The target is the large ribosomal subunit protein bL9 from unclassified Pseudomonadota.

Target sequence: MDIILLENIDHVGKFGERVTVKPGYARNYLLPQGKATAATPENIAKFEARRAELAAKAADLVEQARILSEQIQGQTVTIRANTGPEGKLFGSVGAVDIADALGERDIMVERSSIRLPDGPIRVVGEYTIEVHLHVDIDAELTVVVEGSSDLADVPEAVAEPEESGEEYDE

Starting minibinder sequence: SKRMITERMKEIAERLMELTGVEDKELMDRINYLLSLRDGEITEELIEEANQQFTKYVHKYVGTKEEHDLAVDFWDLVDELRQ

Folding the sequences together gives this model.
Amino acid sequence: MDIILLENIDHVGKFGERVTVKPGYARNYLLPQGKATAATPENIAKFEARRAELAAKAADLVEQARILSEQIQGQTVTIRANTGPEGKLFGSVGAVDIADALGERDIMVERSSIRLPDGPIRVVGEYTIEVHLHVDIDAELTVVVEGSSDLADVPEAVAEPEESGEEYDE
Amino acid sequence: SKRMITERMKEIAERLMELTGVEDKELMDRINYLLSLRDGEITEELIEEANQQFTKYVHKYVGTKEEHDLAVDFWDLVDELRQ
């Protein structure tokens, strides 16, 4: 199925590019989400007539992703999870949990943006993950997974700040 | 046969959930129901309900190239199932 891209799409192409994709991908994902339009003669004419407006919308998405990347880059989030012996989690920490932790800091990202190439985190530790926000726009996030079975109340007098802190604990 | 197609759809959904780490019981129930039917009992309504549930899952949880490639394969199988 031939389509015209209305934004940059990973592994497919760039804004304004005409590409051929499998019909199911277009019908279920690209077309309904407004990421592309069918490359019919009528739609090609409509696209060219609105090219400047559509390019501005696509550039807006890129700029929003860049701003969000700057907010995330180098941040650290801490996720407490129930653990058994040896620091193994009873469950796991997945992309949804990381997105929720960012949301607590008013940083709103889609779960699909969070990259866990080895799957969910199942052991306490410190992990550097990639947040993919747009084509060629990424941020690095540090995720600290702590066992919480005995962490019900930790004094925070000199603990590392999550926002606006002044001092670090050694 | 439609059973072979539906079995492959199930395998893809299971692999996808393994990669994302997110289960969807409703999706699996819909796919398993299709597997329980004879070819002539599979209706367009049942196929589209499974496809819509899968598509919602993809929009919410799928992000990597491998995961997207699996989603494309699932949608191709949906098209085959409709034939």
């Amino acid at each position: 199925m031939d389509i015209i891209l209305l934004e940059n799409i990973d592994h497919v192409g760039k804004f304004g590019e005409r590409v051929t994709v499998k019909p199911g991908y277009a019908r279920n994902y690209l077309l309904p989400q407004g990421k592309a339009t069918a490359a019919t003669p009528e739609n090609i004419a409509k696209f060219e007539a609105r090219r400047a407006e559509l390019a501005a919308k696509a550039a807006d998405l890129v700029e929003q992703a860049r701003i969000l990347s700057e907010q995330i880059q180098g941040q650290t989030v801490t996720i407490r999870a129930n653990t058994g012996p040896e620091g193994k989690l009873f469950g796991s920490v997945g992309a949804v949990d990381i997105a929720d932790a960012l949301g607590e800091r008013d940083i709103m990202v889609e779960r699909s943006s969070i990259r866990l190439p080895d799957g969910p985190i199942r052991v306490v530790g410190e992990y550097t993950i990639e947040v993919h926000l747009h084509v060629d726009i990424d941020a690095e996030l540090t995720v600290v997974v702590e066992g919480s079975s005995d962490l019900a109340d930790v004094p925070e007098a000199v603990a590392e700040p999550e926002e606006s802190g002044e001092e670090y604990d050694e | 046969s439609k059973r072979m197609i539906t079995e492959r759809m199930k395998e893809i959904a299971e692999r996808l959930m393994e990669l994302t780490g997110v289960e969807d019981k409703e999706l699996m129930d819909r796919i398993n129901y299709l597997l329980s039917l004879r070819d002539g009992e599979i209706t367009e309504e049942l196929i589209e309900e499974a496809n819509q549930q899968f598509t919602k899952y993809v929009h919410k949880y799928v992000g990597t190239k491998e995961e997207h490639d699996l989603a494309v394969d699932f949608w191709d199988l949906v098209d085959e199932l409709r034939q």

However believable they look, all structures and binding outcomes here are computed predictions, not measurements.

## Variant 1: T55V+W75F

The double swap T55V+W75F ranks better than the starting design. On binder helix 3, Thr55 lay against target Asn28. Valine has a methyl in place of the hydroxyl and sits against target Tyr29 and Gln33 instead. On helix 4, Phe75 gives up the tryptophan's contact with target Gly24 but keeps Tyr25, Asn28 and Tyr29, and its backbone gains a hydrogen bond to Asn28.

Nearby, binder Val58 now reaches target Tyr29, while binder His59 loses its hold on target Asn28 and Gln33. Compact nonpolar groups may suit this tyrosine-rich patch, though neither swap can be credited alone. Both carry forward into the parent, the best design so far.

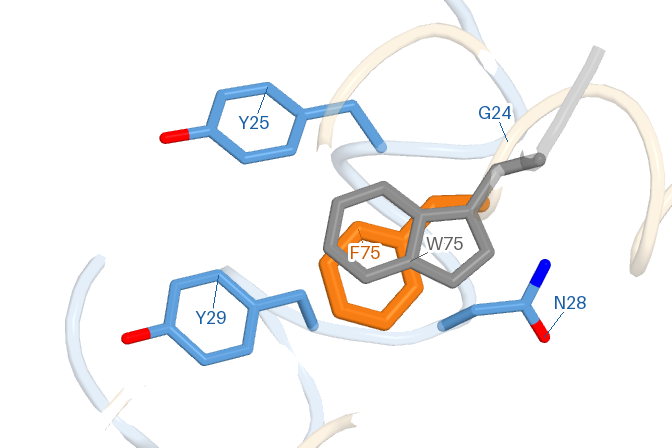
W75F beside target Gly24, Tyr25, Asn28 and Tyr29, with the old side chain gray, the new one orange and target residues blue. Here and below, any dashes link polar atoms that lie close in one sampled model; the text goes by what most predictions agree on, which may be fewer bonds.

## Variant 2: F75R

F75R ranks far worse than the parent and is dropped. Binder Phe75 rested on target Tyr25, Asn28 and Tyr29, but with arginine the calculation cannot place the binder reliably, so there are no new contacts to read. The likely cause is that a flexible, charged chain replaces a ring in an aromatic patch, near the already positive target Arg27.

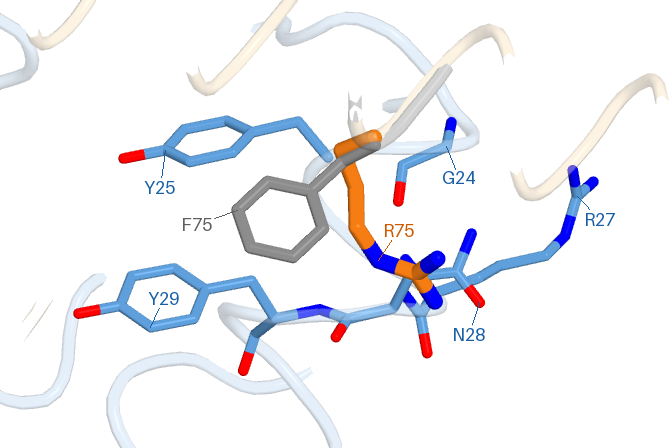
F75R overlaid on the parent's pose, with target Gly24, Tyr25, Arg27, Asn28 and Tyr29.

## Variant 3: H59E+K60D

The calculation favors H59E+K60D, and both swaps join the parent. On binder helix 3, His59 only grazed the target, whereas Glu59 lies against target Tyr29 and forms a salt bridge with Lys35. Binder Lys60 shared a backbone hydrogen bond with target Ser112; its replacement, Asp60, pairs with target Arg111. Binder Asp79 also gains a hydrogen bond to target Asn28. Each new acid finds a basic partner, which suggests that charge complementarity drives the gain.

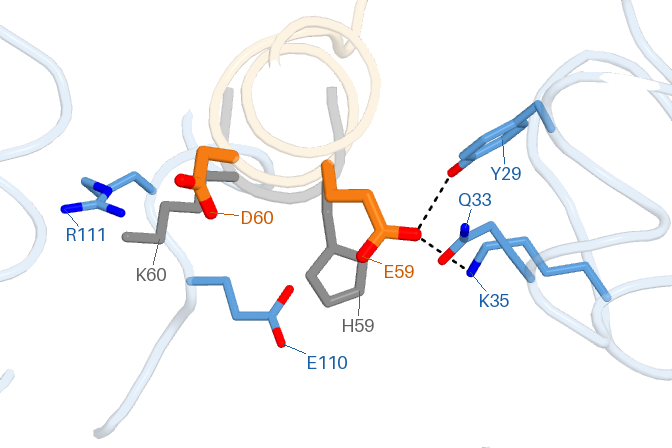
H59E+K60D with target Tyr29, Gln33, Lys35, Glu110 and Arg111.

## Variant 4: V55I

V55I ranks about level with the parent, which keeps valine. Both side chains branch at the beta carbon, and both contact target Tyr29 and Gln33. Isoleucine's extra carbon finds no new partner, so the site seems to have room for it without rewarding it.

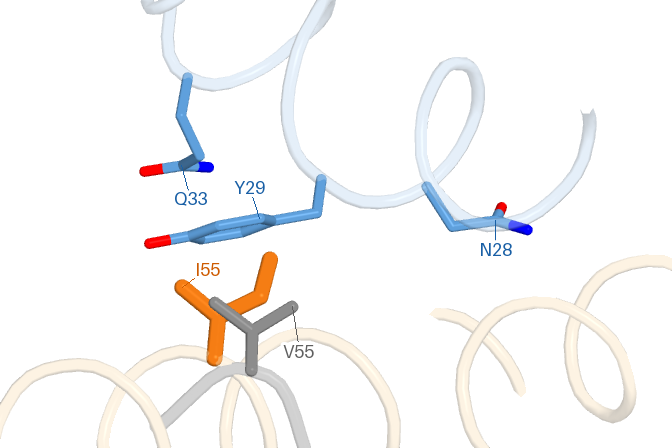
V55I next to target Asn28, Tyr29 and Gln33.

## Variant 5: G63K+V72H

By the score, G63K+V72H is far inferior to the parent. Gly63, in the loop between binder helices 3 and 4, used its backbone to hydrogen-bond with target His11 and Arg115; lysine there merely brushes His11. On helix 4, His72 keeps valine's contact with target Tyr25 but not with Lys22.

The disturbance spreads, as binder Tyr61, His68 and Asp79 lose contacts with target Arg111, Tyr25 and Asn28, respectively. Glycine allows backbone angles that other residues resist, and the loop may need them, although the bulkier histidine could share the blame.

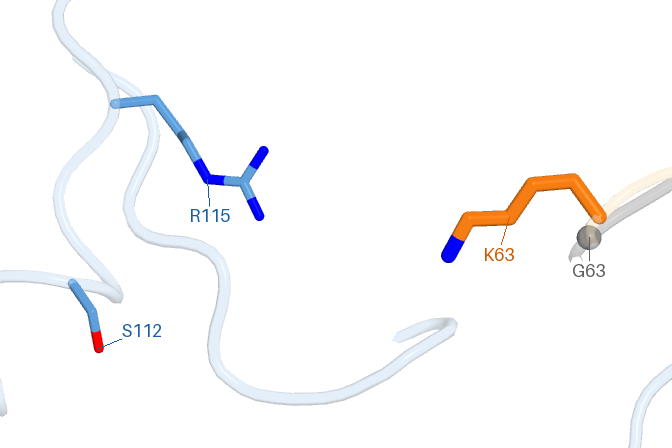
G63K with target Ser112 and Arg115.

## Variant 6: E59Y+G63E

E59Y+G63E is strongly disfavored by the calculation. Binder Tyr59 lies against target Lys35, but the salt bridge and the contact with target Tyr29 are gone. In the binder loop, Glu63 retains the backbone hydrogen bond to target His11 and loses the one to Arg115. Replacements of either charge at Gly63 have now accompanied a large drop, which points toward loop shape, though neither was tested alone.

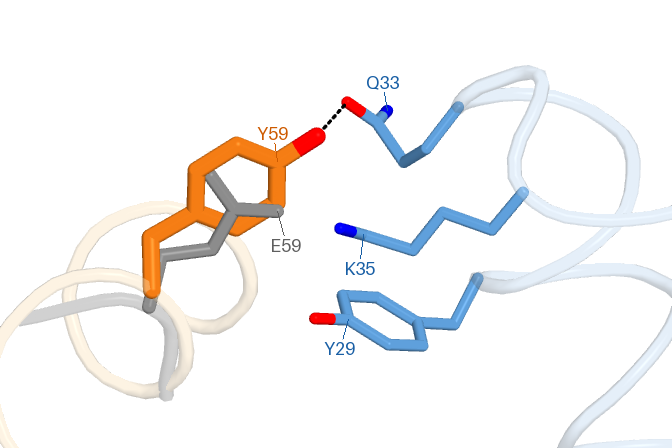
E59Y near target Tyr29, Gln33 and Lys35.

## Variant 7: D76W+V78T

Together, D76W+V78T are expected to hurt, so the parent stands. On binder helix 4, Asp76 touched target Lys22 and hydrogen-bonded to the backbone of Gly24. Tryptophan covers target Lys22 and Pro23 but makes no such bond. Binder Thr78 meets target Asn28 just as valine did. The missing hydrogen bond is the most visible suspect, although a more polar residue at 78 may also cost something.

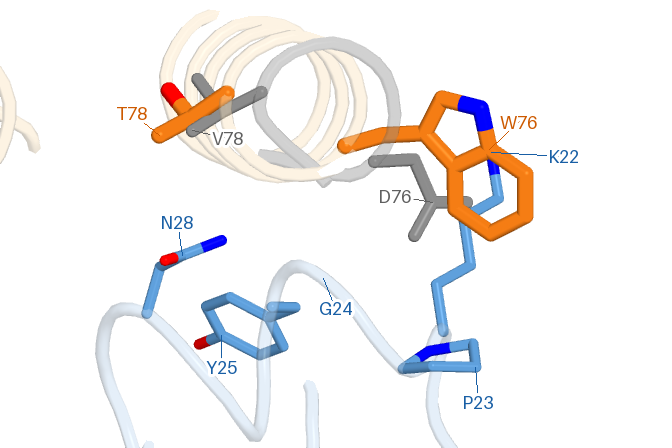
D76W+V78T with target Lys22, Pro23, Gly24, Tyr25 and Asn28.

## Variant 8: R82L

With R82L the ranking is essentially unchanged, and the swap is not kept. Arg82, near the end of binder helix 4, hydrogen-bonded to target Asn28, which leucine hardly reaches. That bond appears to be worth little, perhaps because water can satisfy polar groups just as well at the edge of an interface.

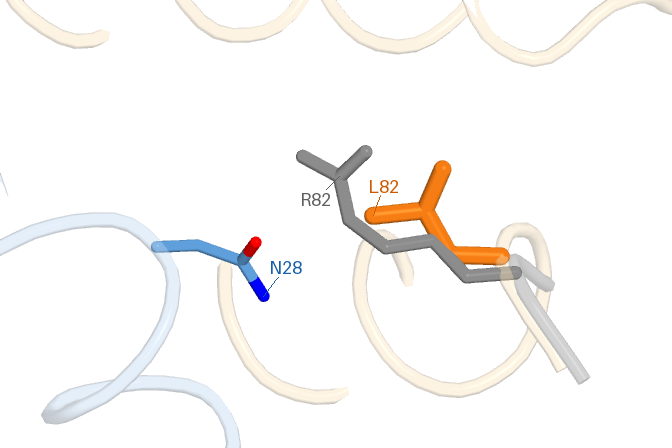
R82L beside target Asn28.

## Variant 9: G21I+D79P

The pair G21I+D79P ranks far worse, and no dependable model of the complex emerges. Binder Gly21, in a loop, only skimmed target Pro120. Binder Asp79 did much more, touching target Gly24, forming a salt bridge with Arg27 and hydrogen-bonding to Asn28. Proline removes the carboxylate and, lacking a backbone NH, probably distorts helix 4. Isoleucine might also strain the loop, and the effects cannot be separated.

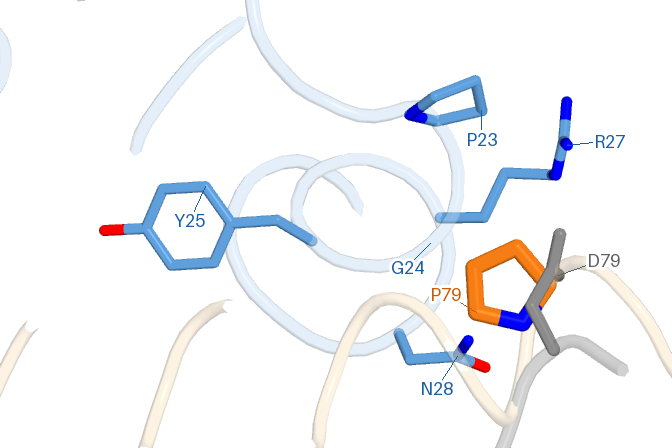
D79P superimposed on the parent's pose, with target Pro23, Gly24, Tyr25, Arg27 and Asn28.

## Variant 10: E59W+D76I

E59W+D76I is expected to hurt badly. Binder Trp59 leans on target Tyr29 and Gln33 but cannot replace the salt bridge to Lys35. Binder Ile76 still touches target Lys22, without the hydrogen bond to Gly24. Binder Asp73 also loses its salt bridge to target Lys22, and binder Asp79 its bond to target Asn28. On this basic surface, hydrophobic bulk looks like a poor exchange for well-placed acids.

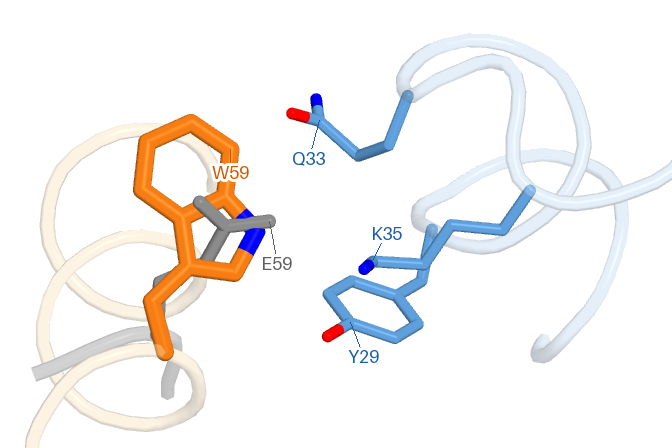
E59W with target Tyr29, Gln33 and Lys35.

## Variant 11: Q52T+V78H

The calculation disfavors Q52T+V78H. On binder helix 3, Gln52 had only a glancing contact with target Gln33, and threonine has no lasting one. Binder His78 keeps valine's contact with target Asn28 and adds a hydrogen bond to it, while binder Gly63 loses its bond to target Arg115. These small changes do not clearly explain the result, but they show that a new hydrogen bond need not bring a net gain.

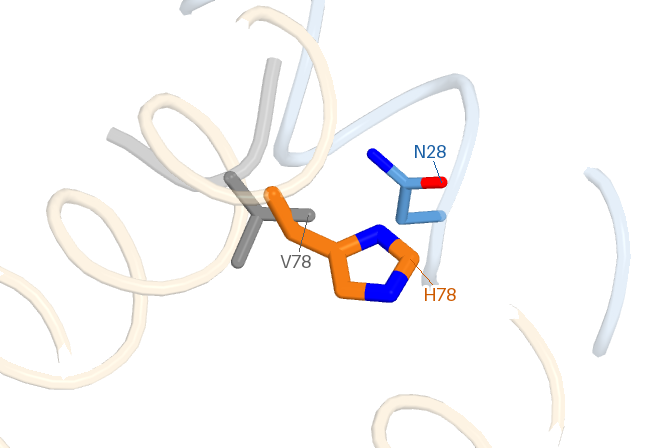
V78H beside target Asn28.

## Variant 12: D76E

D76E is superior by the score and becomes part of the parent. Binder Asp76 touched target Lys22 and bonded to the backbone of Gly24. Its replacement runs along target Lys22, Pro23 and Gly24 and hydrogen-bonds to the backbones of both Gly24 and Tyr25.

Those residues lie at the start of a target helix, where backbone NH groups lack partners within the helix and welcome a negative charge. Glutamate's extra methylene probably lets the carboxylate cap them better. Because this swap comes alone, the credit is its own.

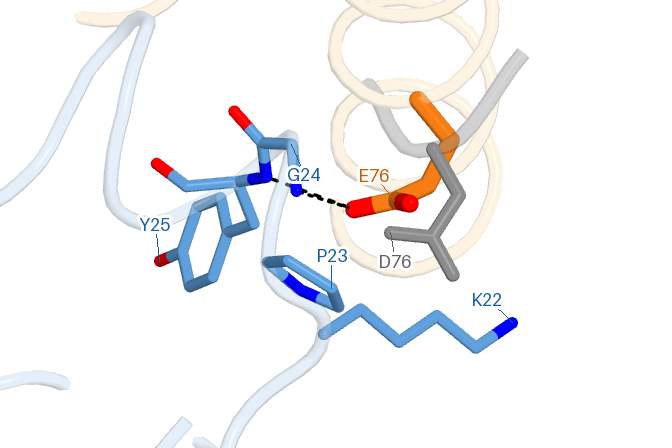
D76E with target Lys22, Pro23, Gly24 and Tyr25.

## Variant 13: E59L+H68S

Against the updated parent, E59L+H68S ranks worse. Binder Leu59 stays on target Tyr29 but has no charge to offer Lys35. On binder helix 4, His68 contacted target His11 and Tyr25, whereas the short serine scarcely reaches His11. New contacts from binder Val58 to target Tyr29, and from the backbone of binder Lys65 to target His11, evidently fail to compensate. Either swap could be responsible.

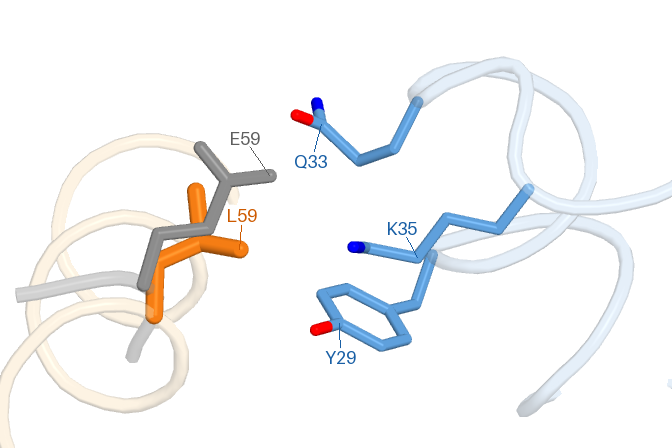
E59L near target Tyr29, Gln33 and Lys35.

## Variant 14: Q52L

Q52L is expected neither to help nor to hurt, and glutamine stays. Old and new side chains alike only graze target Gln33. Binder position 52 seems too peripheral for added hydrophobicity to matter.

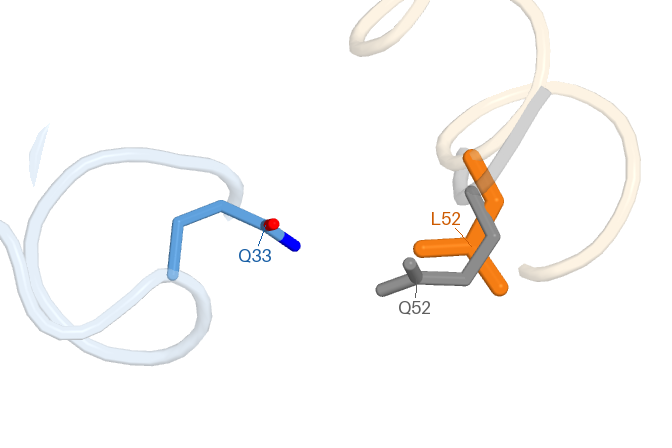
Q52L next to target Gln33.

## Variant 15: T20I

The calculation is indifferent to T20I, so the parent is unchanged. Thr20, on binder helix 1, rested against target Arg111, while isoleucine makes no consistent contact with the target. Losing that contact at no evident cost suggests that it contributes little.

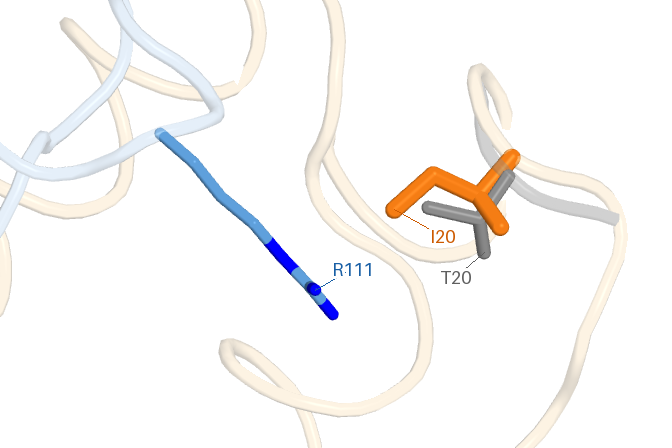
T20I with target Arg111.

## Variant 16: K65L+H68N

K65L+H68N, both on binder helix 4, is inferior by the score. Leu65 touches target His11 as lysine did. Binder Asn68 also keeps target His11, but loses the histidine's contact with Tyr25. Serine at this position lost the same contact in a variant that also ranked worse, so the ring may be needed to span that gap. Each came with another swap, which leaves the inference tentative.

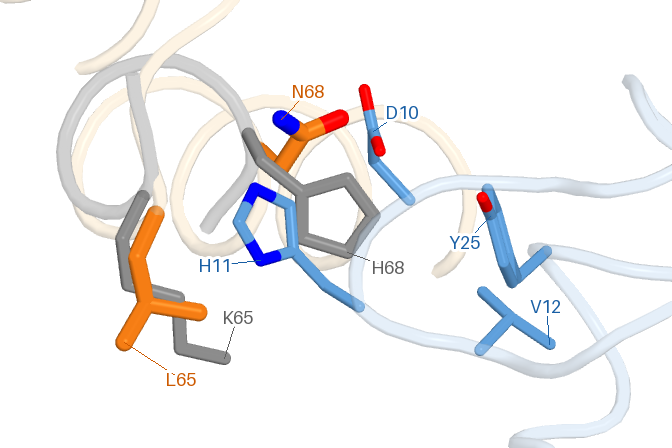
K65L+H68N with target Asp10, His11, Val12 and Tyr25.

## Variant 17: V55T+E59D

V55T+E59D roughly ties with the parent and is not adopted. Binder Thr55 holds valine's contacts with target Tyr29 and Gln33. Binder Asp59 gives up the salt bridge to target Lys35 and hydrogen-bonds to Tyr29 instead of lying against it, while binder Val58 gains a contact with that ring.

The salt bridge therefore seems replaceable, at least when position 59 stays acidic and finds another polar partner. The tolerated return to threonine also hints that W75F mattered more in variant 1, without proving it.

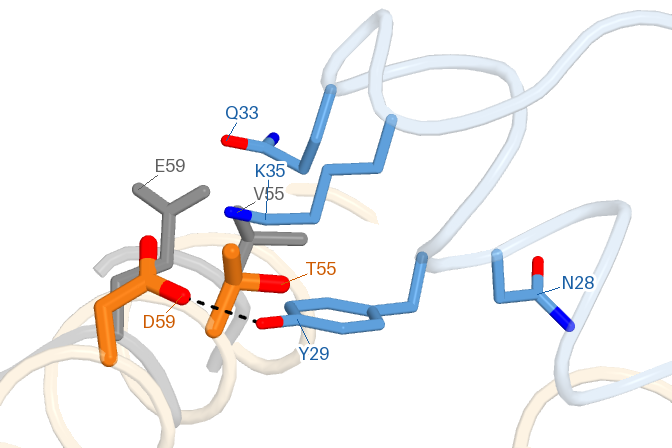
V55T+E59D with target Asn28, Tyr29, Gln33 and Lys35.

## Variant 18: F75M+V78Q

F75M+V78Q ranks worse than the parent. Binder Met75 keeps the phenylalanine's contacts with target Tyr25, Asn28 and Tyr29, including the backbone hydrogen bond. Binder Gln78, unlike valine, hardly meets target Asn28, and binder Asp79 loses its bond to that residue, although binder Tyr61 gains one to target Arg111. The cost may come from the looser fit around target Asn28, or from flexible methionine filling the patch less well than a flat ring.

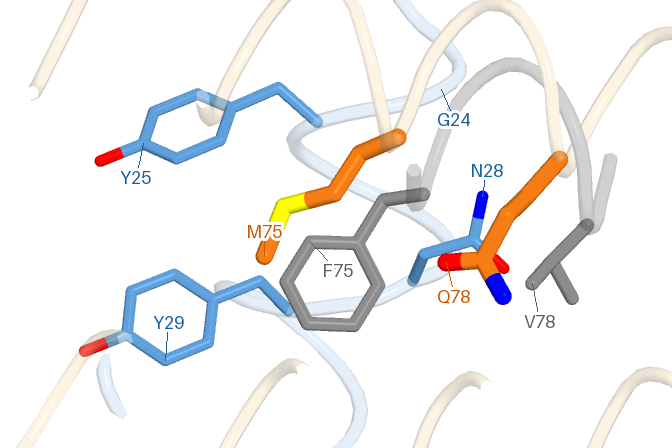
F75M+V78Q with target Gly24, Tyr25, Asn28 and Tyr29.

## The resulting design

The best design is variant 12, which carries T55V+H59E+K60D+W75F+D76E. It ranks far better than the start, and its interface is predicted with confidence.

Final sequence: SKRMITERMKEIAERLMELTGVEDKELMDRINYLLSLRDGEITEELIEEANQQFVKYVEDYVGTKEEHDLAVDFFELVDELRQ

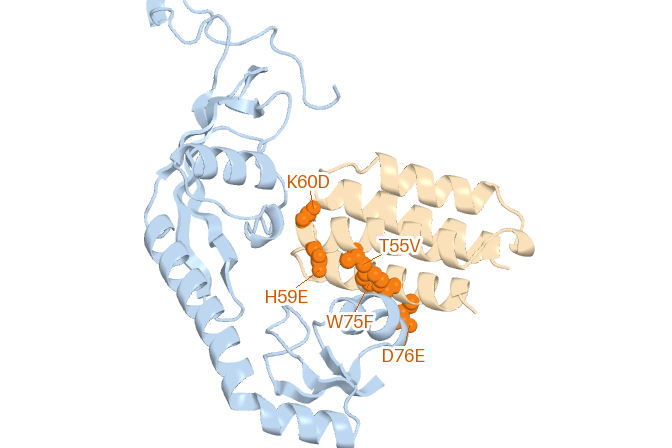
The whole final complex, with the target pale blue, the binder pale orange and side chains that differ from the start as orange spheres.

## What this target wants from a binder

The predictions favor a binder whose helix 4 lies along the target from Lys22 to Tyr29, with a nonpolar center flanked by acids. At binder position 75, they favor phenylalanine against target Tyr25, Asn28 and Tyr29. The clearest single gain is glutamate at 76, long enough to reach the backbone of target Gly24 and Tyr25. Binder Asp73 and Asp79 pair with target Lys22 and Arg27, respectively. Evidence from paired swaps also supports keeping histidine at binder position 68 and valine at 72 and 78.

On binder helix 3, the favored choices are a beta-branched residue at 55 and an acid at 59, both facing target Tyr29. Binder Asp60 arrived in a favored pair, but in the final model it is binder Glu67 that forms the salt bridge with target Arg111. In the binder loop, glycine is favored at 63, where its backbone bonds to target His11 and Arg115. Binder positions 20, 52 and 82 each tolerate a hydrophobic swap without benefit.

The predictions argue most directly against arginine at binder position 75. With less certainty, since these came in pairs, they disfavor proline at 79, replacing Gly63, hydrophobic or aromatic residues at 59 and 76, smaller side chains at 68 and polar ones at 78.